The target was the THUMP domain of a probable tRNA sulfurtransferase from Natranaerobius thermophilus. The site was a largely helical surface bordered by a strand and a loop, and the binder was a nanobody (VHH). All structures and effects on binding described here came from computation rather than experiment.

Target sequence: TRVLDRVTRVFGIETVSPAVKVESDLEVIKKTALQVFKNHMDSISPQNQVSFKVDCRRADKLFSKNSMEMNQILGAHILDHVPGLKVDVKQPQILLQVEIREDGTYIFTEK

Starting nanobody: QWQLVESGGGLVQAGGSLRLSCTASGFTFSDNYMGWYRQTAGNEREWVAFILRGGLTMYADSVKGRFTISRDNAKNTVYLQMNSLKPEDTAVYYCAALDANLTPESWGQGTPVTVSS

Co-folded model of the target and the binder:
């Protein structure tokens, strides 16, 4: 899709998962973000500690949580449910991207 | 309902340090996210720092490198070590217990901090 193509070119030779689209509801986003993250973890070699970052963008200004709040909420949710993680905002091994738009929320990872 | 009591506020000169404490009485301190907020007159409370159940911390940009949040689960206490204080840090500081979406559920009464030039 165009979303996949743009993300792949922006981040160089790294591959990007297809985006999962869900309704823009906080609990649905939390559940889906965790599942997308876990699926990515299953696709990489086992490690003692994996670094990650959540990068949320909010185009829908009516959504009740801003981008900083969403980064905090999703980061905490993932840390609570996946052992062996650390946050690294500069060079994360896994970048979880969340785009909250008026037509729904798009969730994907970058290798 | 949680009861939260802050202490350690006071008057300090710019460049100085203070350590705030917040003691919780409740059932399961170790299962809660905790946070510090601050409020100046006429403004909404602003977030300062969070500490997660596992000890990971998050900070507002305005305090990164100067403030450190920590917790002692055996004493049901969360701390805010404030170093290199600036007059802009003058506020009433509030401790909060937070839910899984980092929304404050309980607040303390606040402890005032004044930083003089």
């Amino acid at each position: 899709t165009r979303v996949l193509d743009r993300v792949t070119r922006v981040f160089g030779i790294e591959t990007v998962s297809p985006a999962v689209k869900v309704e823009s509801d906080l609990e649905v986003i939390k559940k889906t973000a965790l599942q997308v993250f876990k699926n990515h973890m299953d696709s990489i070699s086992p490690q003692n500690q994996v670094s990650f970052k959540v990068d949320c963008r909010r185009a829908d200004k009516l959504f009740s949580k801003n981008s900083m709040e969403m980064n905090q909420i999703l980061g905490a949710h993932i840390l609570d449910h996946v052992p062996g993680l650390k946050v690294d905002v500069k060079q994360p091994q896994i970048l979880l991207q969340v785009e909250i738009r008026e037509d729904g929320t798009y969730i994907f990872t970058e290798k | 309902q949680w009861q939260l009591v802050e202490s350690g506020g006071g008057l300090v000169q710019a460049g100085g340090s203070l350590r705030l404490s917040c003691t919780a009485s409740g059932f399961t301190f170790s299962d809660n996210y905790m946070g510090w907020y601050r409020q100046t007159a006429g403004n909404e409370r602003e977030w300062v720092a969070f500490i997660l159940r596992g000890g990971l911390t998050m900070y507002a940009d305005s305090v990164k490198g100067r403030f450190t949040i920590s917790r002692d689960n055996a004493k049901n206490t969360v701390y805010l070590q404030m170093n290199s204080l600036k007059p802009e840090d003058t506020a009433v500081y509030y401790c909060a217990a937070l839910d899984a979406n980092l929304t404050p559920e309980s607040w303390g009464q606040g402890t005032p901090v004044t930083v003089s030039s």

Residues were numbered sequentially along each chain, not by an antibody scheme. In the starting model, the nanobody's CDR1 residue Y33 lay against target A76 and D80 and hydrogen-bonded to the latter. In CDR2, R53 formed a salt bridge with target D80, L52 touched target A76 and L79, and L56 also met L79. Framework residues W47 and F50, with M58 of CDR2, gathered around target Q72, and W47 reached target M68 as well. In CDR3, N101 touched target L26 and hydrogen-bonded to target E27 and K30, while L102 rested on target Q72 and I73.

The first candidate carried L56F in CDR2, and our calculations indicated that it strongly favored complex formation relative to the start. The leucine had touched only target L79, whereas the phenylalanine kept that contact and extended to V87 on the target's strand. The larger ring probably covered more of this hydrophobic patch. The mutation was carried forward in the best design so far.

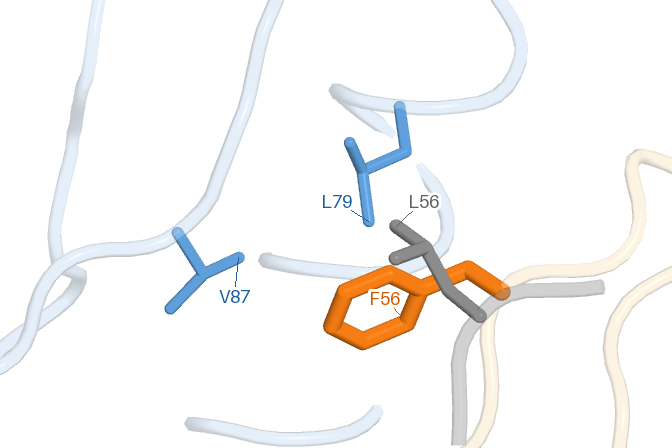
L56F beside target L79 and V87, with the old side chain in gray, the new one in orange and target residues in blue. These views use one predicted model apiece and draw its polar contacts as dashes; a bond that most other predictions lack is treated as absent in the text.

A100D, in CDR3, was predicted to be highly unfavorable for binding. The alanine had only grazed target K30, and with aspartate the nanobody could not be placed reliably on the target. A nearby lysine does not guarantee a salt bridge, and the carboxylate may have lacked room or been repelled by target E27.

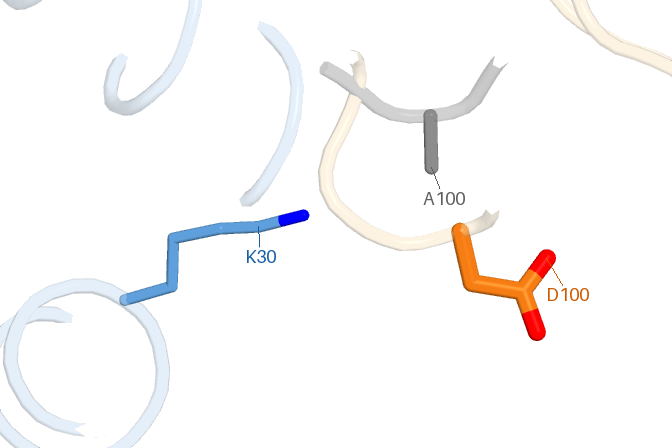
A100D shown with target K30.

With L52G, in CDR2, modelled affinity for the target worsened sharply. In the best design so far, L52 sat against target A76. The glycine variant adopted a different pose, in which position 52 merely brushed target D42. Removing the side chain probably cost a hydrophobic support and may also have loosened the loop.

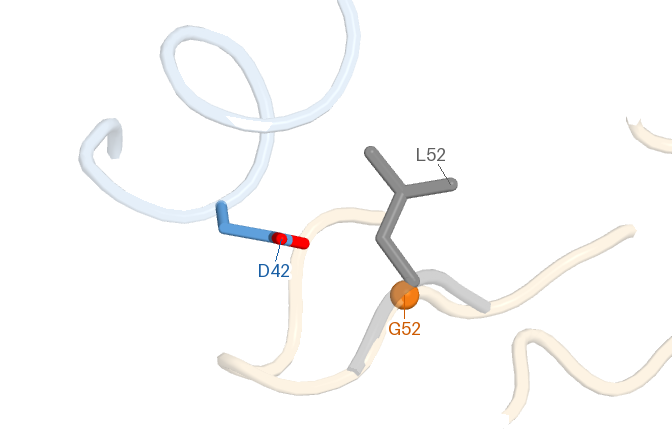
L52G shown with target D42, with the old binder superimposed on the new pose.

Predicted binding after L52M was far worse than that of the best design so far. The leucine's contact with target A76 had no clear counterpart, because the candidate yielded no dependable pose. Methionine is also hydrophobic, but longer and more flexible, which suggested that shape mattered here as well as nonpolar character.

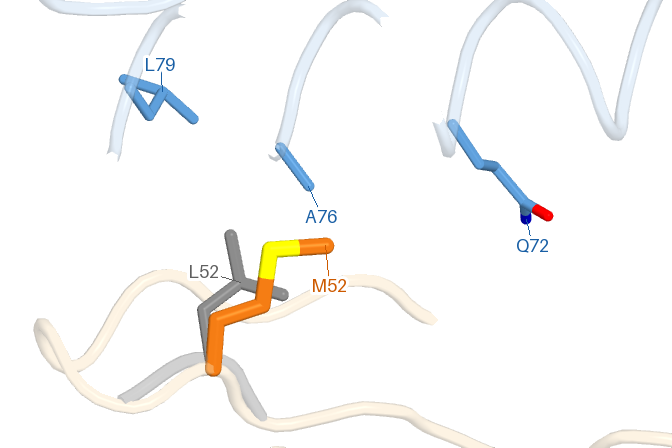
L52M overlaid on the earlier design's pose, with target Q72, A76 and L79.

Our calculations indicated that L102N, in CDR3, strongly disfavored complex formation. The leucine had lain against target Q72 and I73, and no convincing arrangement of the complex emerged with asparagine. An amide of roughly similar size was presumably a poor substitute beside the target's isoleucine, where it would have to shed water with little compensation.

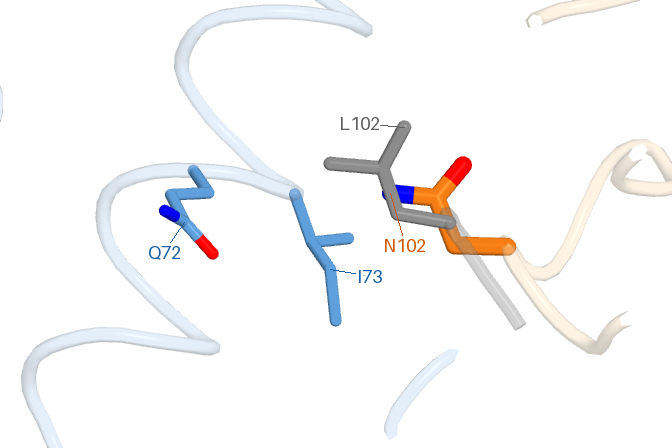
L102N overlaid on the earlier design's pose, with target Q72 and I73.

The CDR2 mutation L52V was computed to be very unfavorable for binding. Valine still touched target A76, as leucine had, so the contacts alone did not explain the loss. Its shorter reach and branching near the backbone may have altered the fit. Together with glycine and methionine, it pointed to a narrow preference for the shape of leucine.

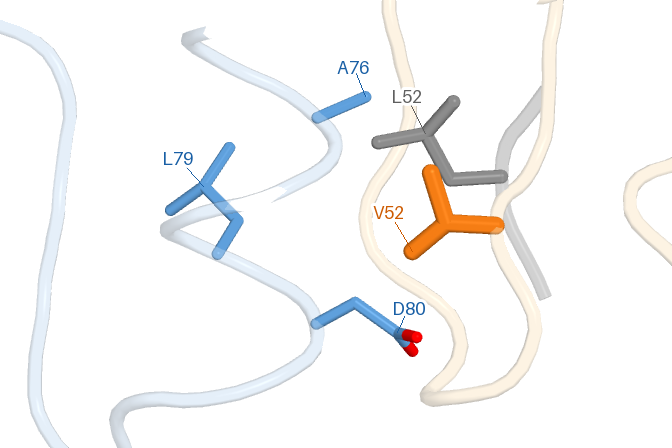
L52V shown with target A76, L79 and D80.

The next candidate introduced M58Q in CDR2, and its expected affinity fell steeply. Methionine had rested against target Q72, whereas the glutamine variant had no well-defined position on the target. The two side chains are similar in length, so the exchange of a nonpolar thioether for a polar amide was a plausible cause.

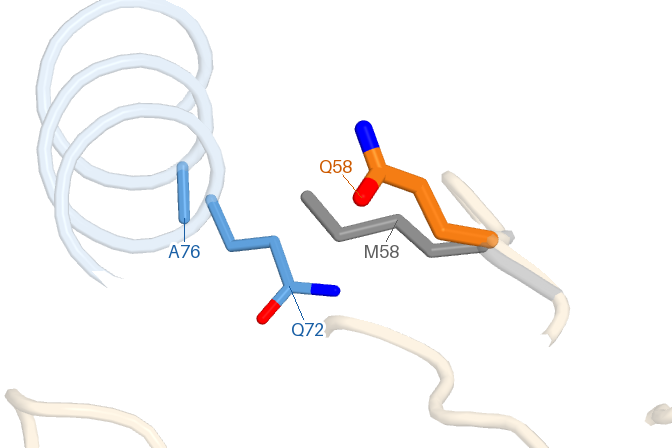
M58Q overlaid on the earlier design's pose, with target Q72 and A76.

After M58L, modelled binding was worse than that of the best design so far. Unlike methionine, leucine held no lasting contact with target Q72 or any other target residue. The nanobody's F50 also lost its contact with Q72, although its L52 gained one with target L79. Keeping the position nonpolar appeared to limit the damage, but the branched side chain seemed to disturb the neighboring packing.

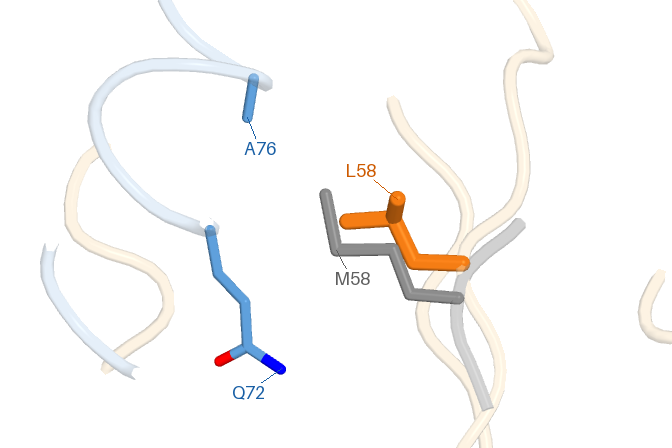
M58L shown with target Q72 and A76.

According to our calculations, N101R in CDR3 weighed heavily against complex formation. Asparagine had touched target L26 and hydrogen-bonded to target E27 and K30, and the arginine variant gave no trustworthy pose. A small neutral amide can donate a hydrogen bond to glutamate while accepting one from lysine. Arginine could serve only the glutamate, and its length and positive charge probably conflicted with the lysine.

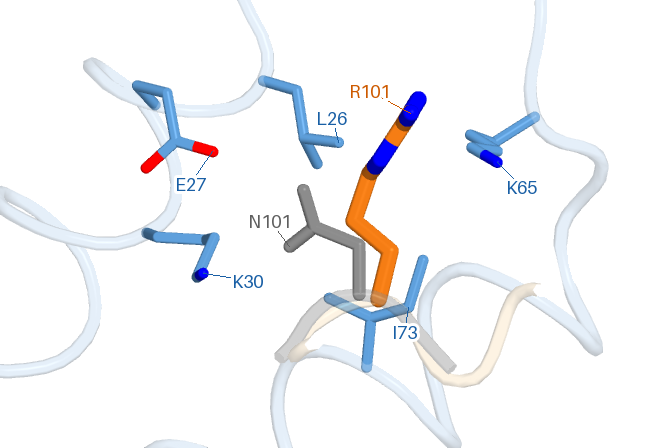
N101R overlaid on the earlier design's pose, with target L26, E27, K30, K65 and I73.

Y33H, in CDR1, was predicted to be favorable for binding. Tyrosine had pressed against target A76 and D80 and hydrogen-bonded to D80, while histidine retained only the hydrogen bond. The gain was therefore not evident from the contacts, though the smaller ring may have met the aspartate with less crowding. This candidate, carrying Y33H/L56F, became the best design so far.

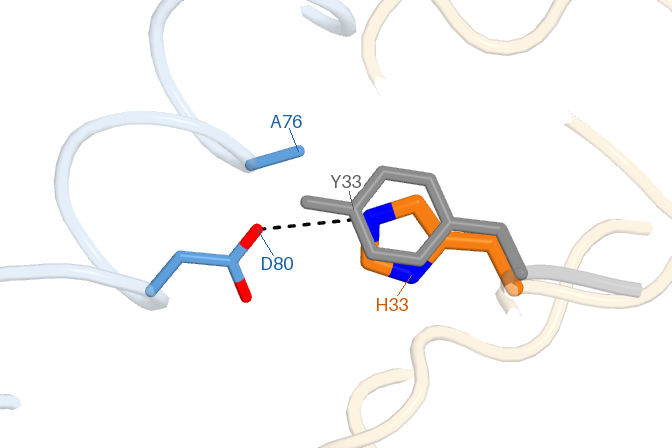
Y33H shown with target A76 and D80.

When F56G was made in CDR2 of that design, computed affinity worsened. The ring had spanned target L79 and V87, and glycine made no persistent contact in its place. Elsewhere the nanobody's L52 picked up target L79 and its M58 picked up target A76, but these adjustments apparently did not replace the lost hydrophobic coverage.

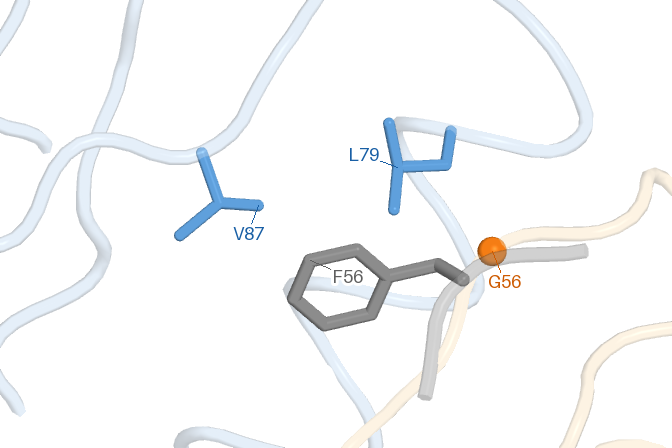
F56G shown with target L79 and V87.

Binding after the framework mutation F50N was predicted to be weaker than that of the best design so far. Phenylalanine had lain against target Q72, whereas asparagine did not consistently reach the target. Although two amides can hydrogen-bond, the target's glutamine seemed better served by a broad aromatic surface.

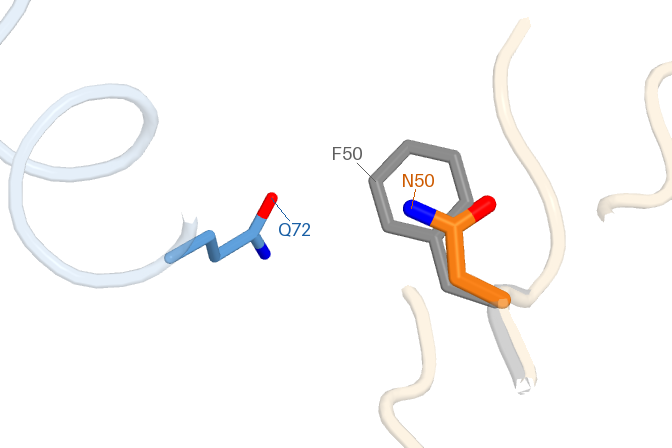
F50N shown with target Q72.

M58L was then examined in the Y33H/L56F background, where our calculations indicated that it disfavored complex formation. This time leucine preserved the methionine's contact with target Q72, yet the nanobody's F50 again lost its own. That loss was common to both backgrounds, which suggested that M58 helped to keep the neighboring ring against the target.

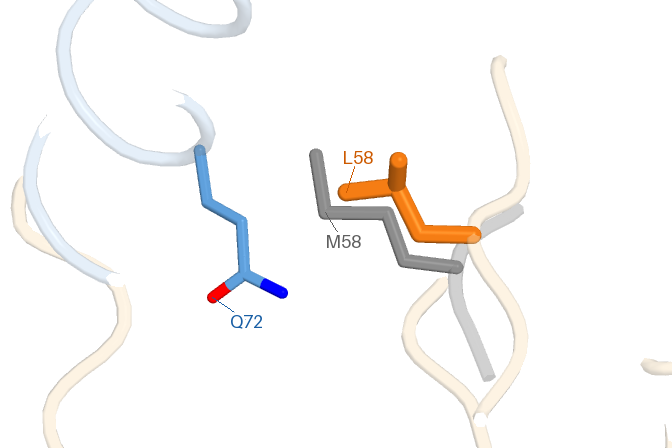
M58L shown with target Q72.

F50I, in the framework, was unfavorable for binding in the model. Isoleucine gave up the ring's contact with target Q72 and established no stable alternative. Since a polar and a nonpolar replacement had both fallen short, the reach and flat shape of phenylalanine probably counted for more than hydrophobicity alone.

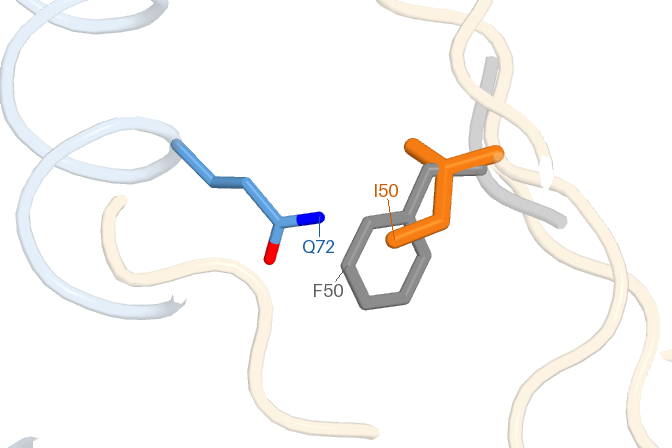
F50I shown with target Q72.

With N101Y in CDR3, predicted affinity dropped markedly. In the best design so far, the asparagine hydrogen-bonded to target E27 and K30 and touched target I73. The tyrosine variant could not be positioned with any certainty. Tyrosine is uncharged, so its resemblance to arginine in outcome implied that excess bulk or loss of the amide was enough to disrupt this site.

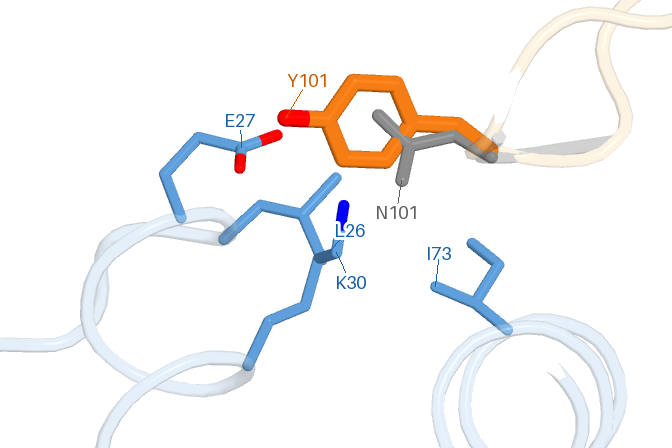
N101Y overlaid on the earlier design's pose, with target L26, E27, K30 and I73.

Computed binding after F56A, in CDR2, was worse than that of the best design so far. Where phenylalanine had covered target L79 and V87, alanine only skimmed L79. As with leucine and glycine, the smaller residue was probably unable to bridge the two.

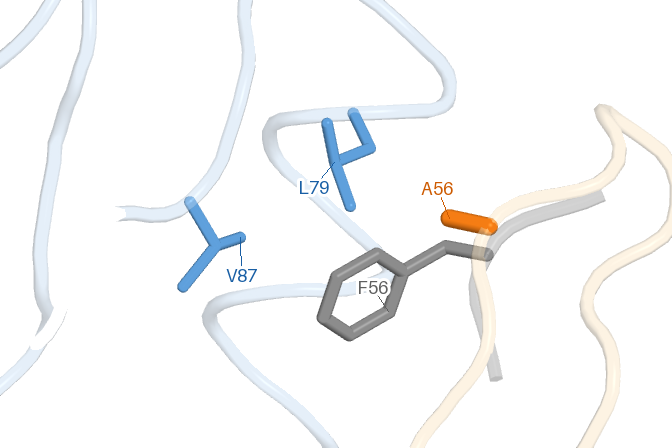
F56A shown with target L79 and V87.

The best design overall carried Y33H/L56F. It was predicted to bind far better than the start, and its interface was modelled with confidence.

Final nanobody: QWQLVESGGGLVQAGGSLRLSCTASGFTFSDNHMGWYRQTAGNEREWVAFILRGGFTMYADSVKGRFTISRDNAKNTVYLQMNSLKPEDTAVYYCAALDANLTPESWGQGTPVTVSS

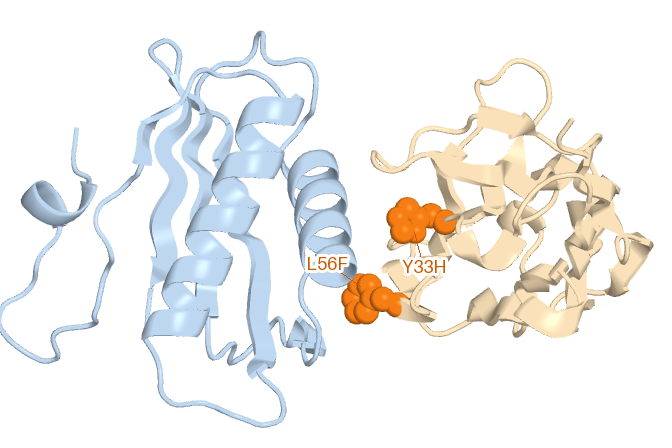
The whole final complex, with the target in pale blue, the nanobody in pale orange and the side chains changed by Y33H/L56F as orange spheres.

Taken together, the predictions favored a binder that combined closely fitted nonpolar side chains with compact hydrogen-bonding ones. The preferred packing came from phenylalanine at binder position 56 across target L79 and V87, leucine at 52 against target A76, and the binder's F50, M58 and L102 around target Q72. For the polar contacts, the models favored asparagine at binder position 101, paired with target E27 and K30, and histidine over tyrosine at 33, paired with target D80. The binder's W47 against target M68 and its R53 salt bridge to target D80 also belonged to the interface, although neither was varied.

The largest predicted penalties came from reshaping the binder's L52, placing polar amides at 58 or 102, enlarging N101 or introducing aspartate at 100. Removing the ring at 50, cutting 56 back to alanine or glycine, and substituting leucine at 58 cost less but were also disfavored. At positions 50, 52 and 58, even one hydrophobic residue did not stand in for another, so the predictions favored matching side-chain shape as closely as chemical class.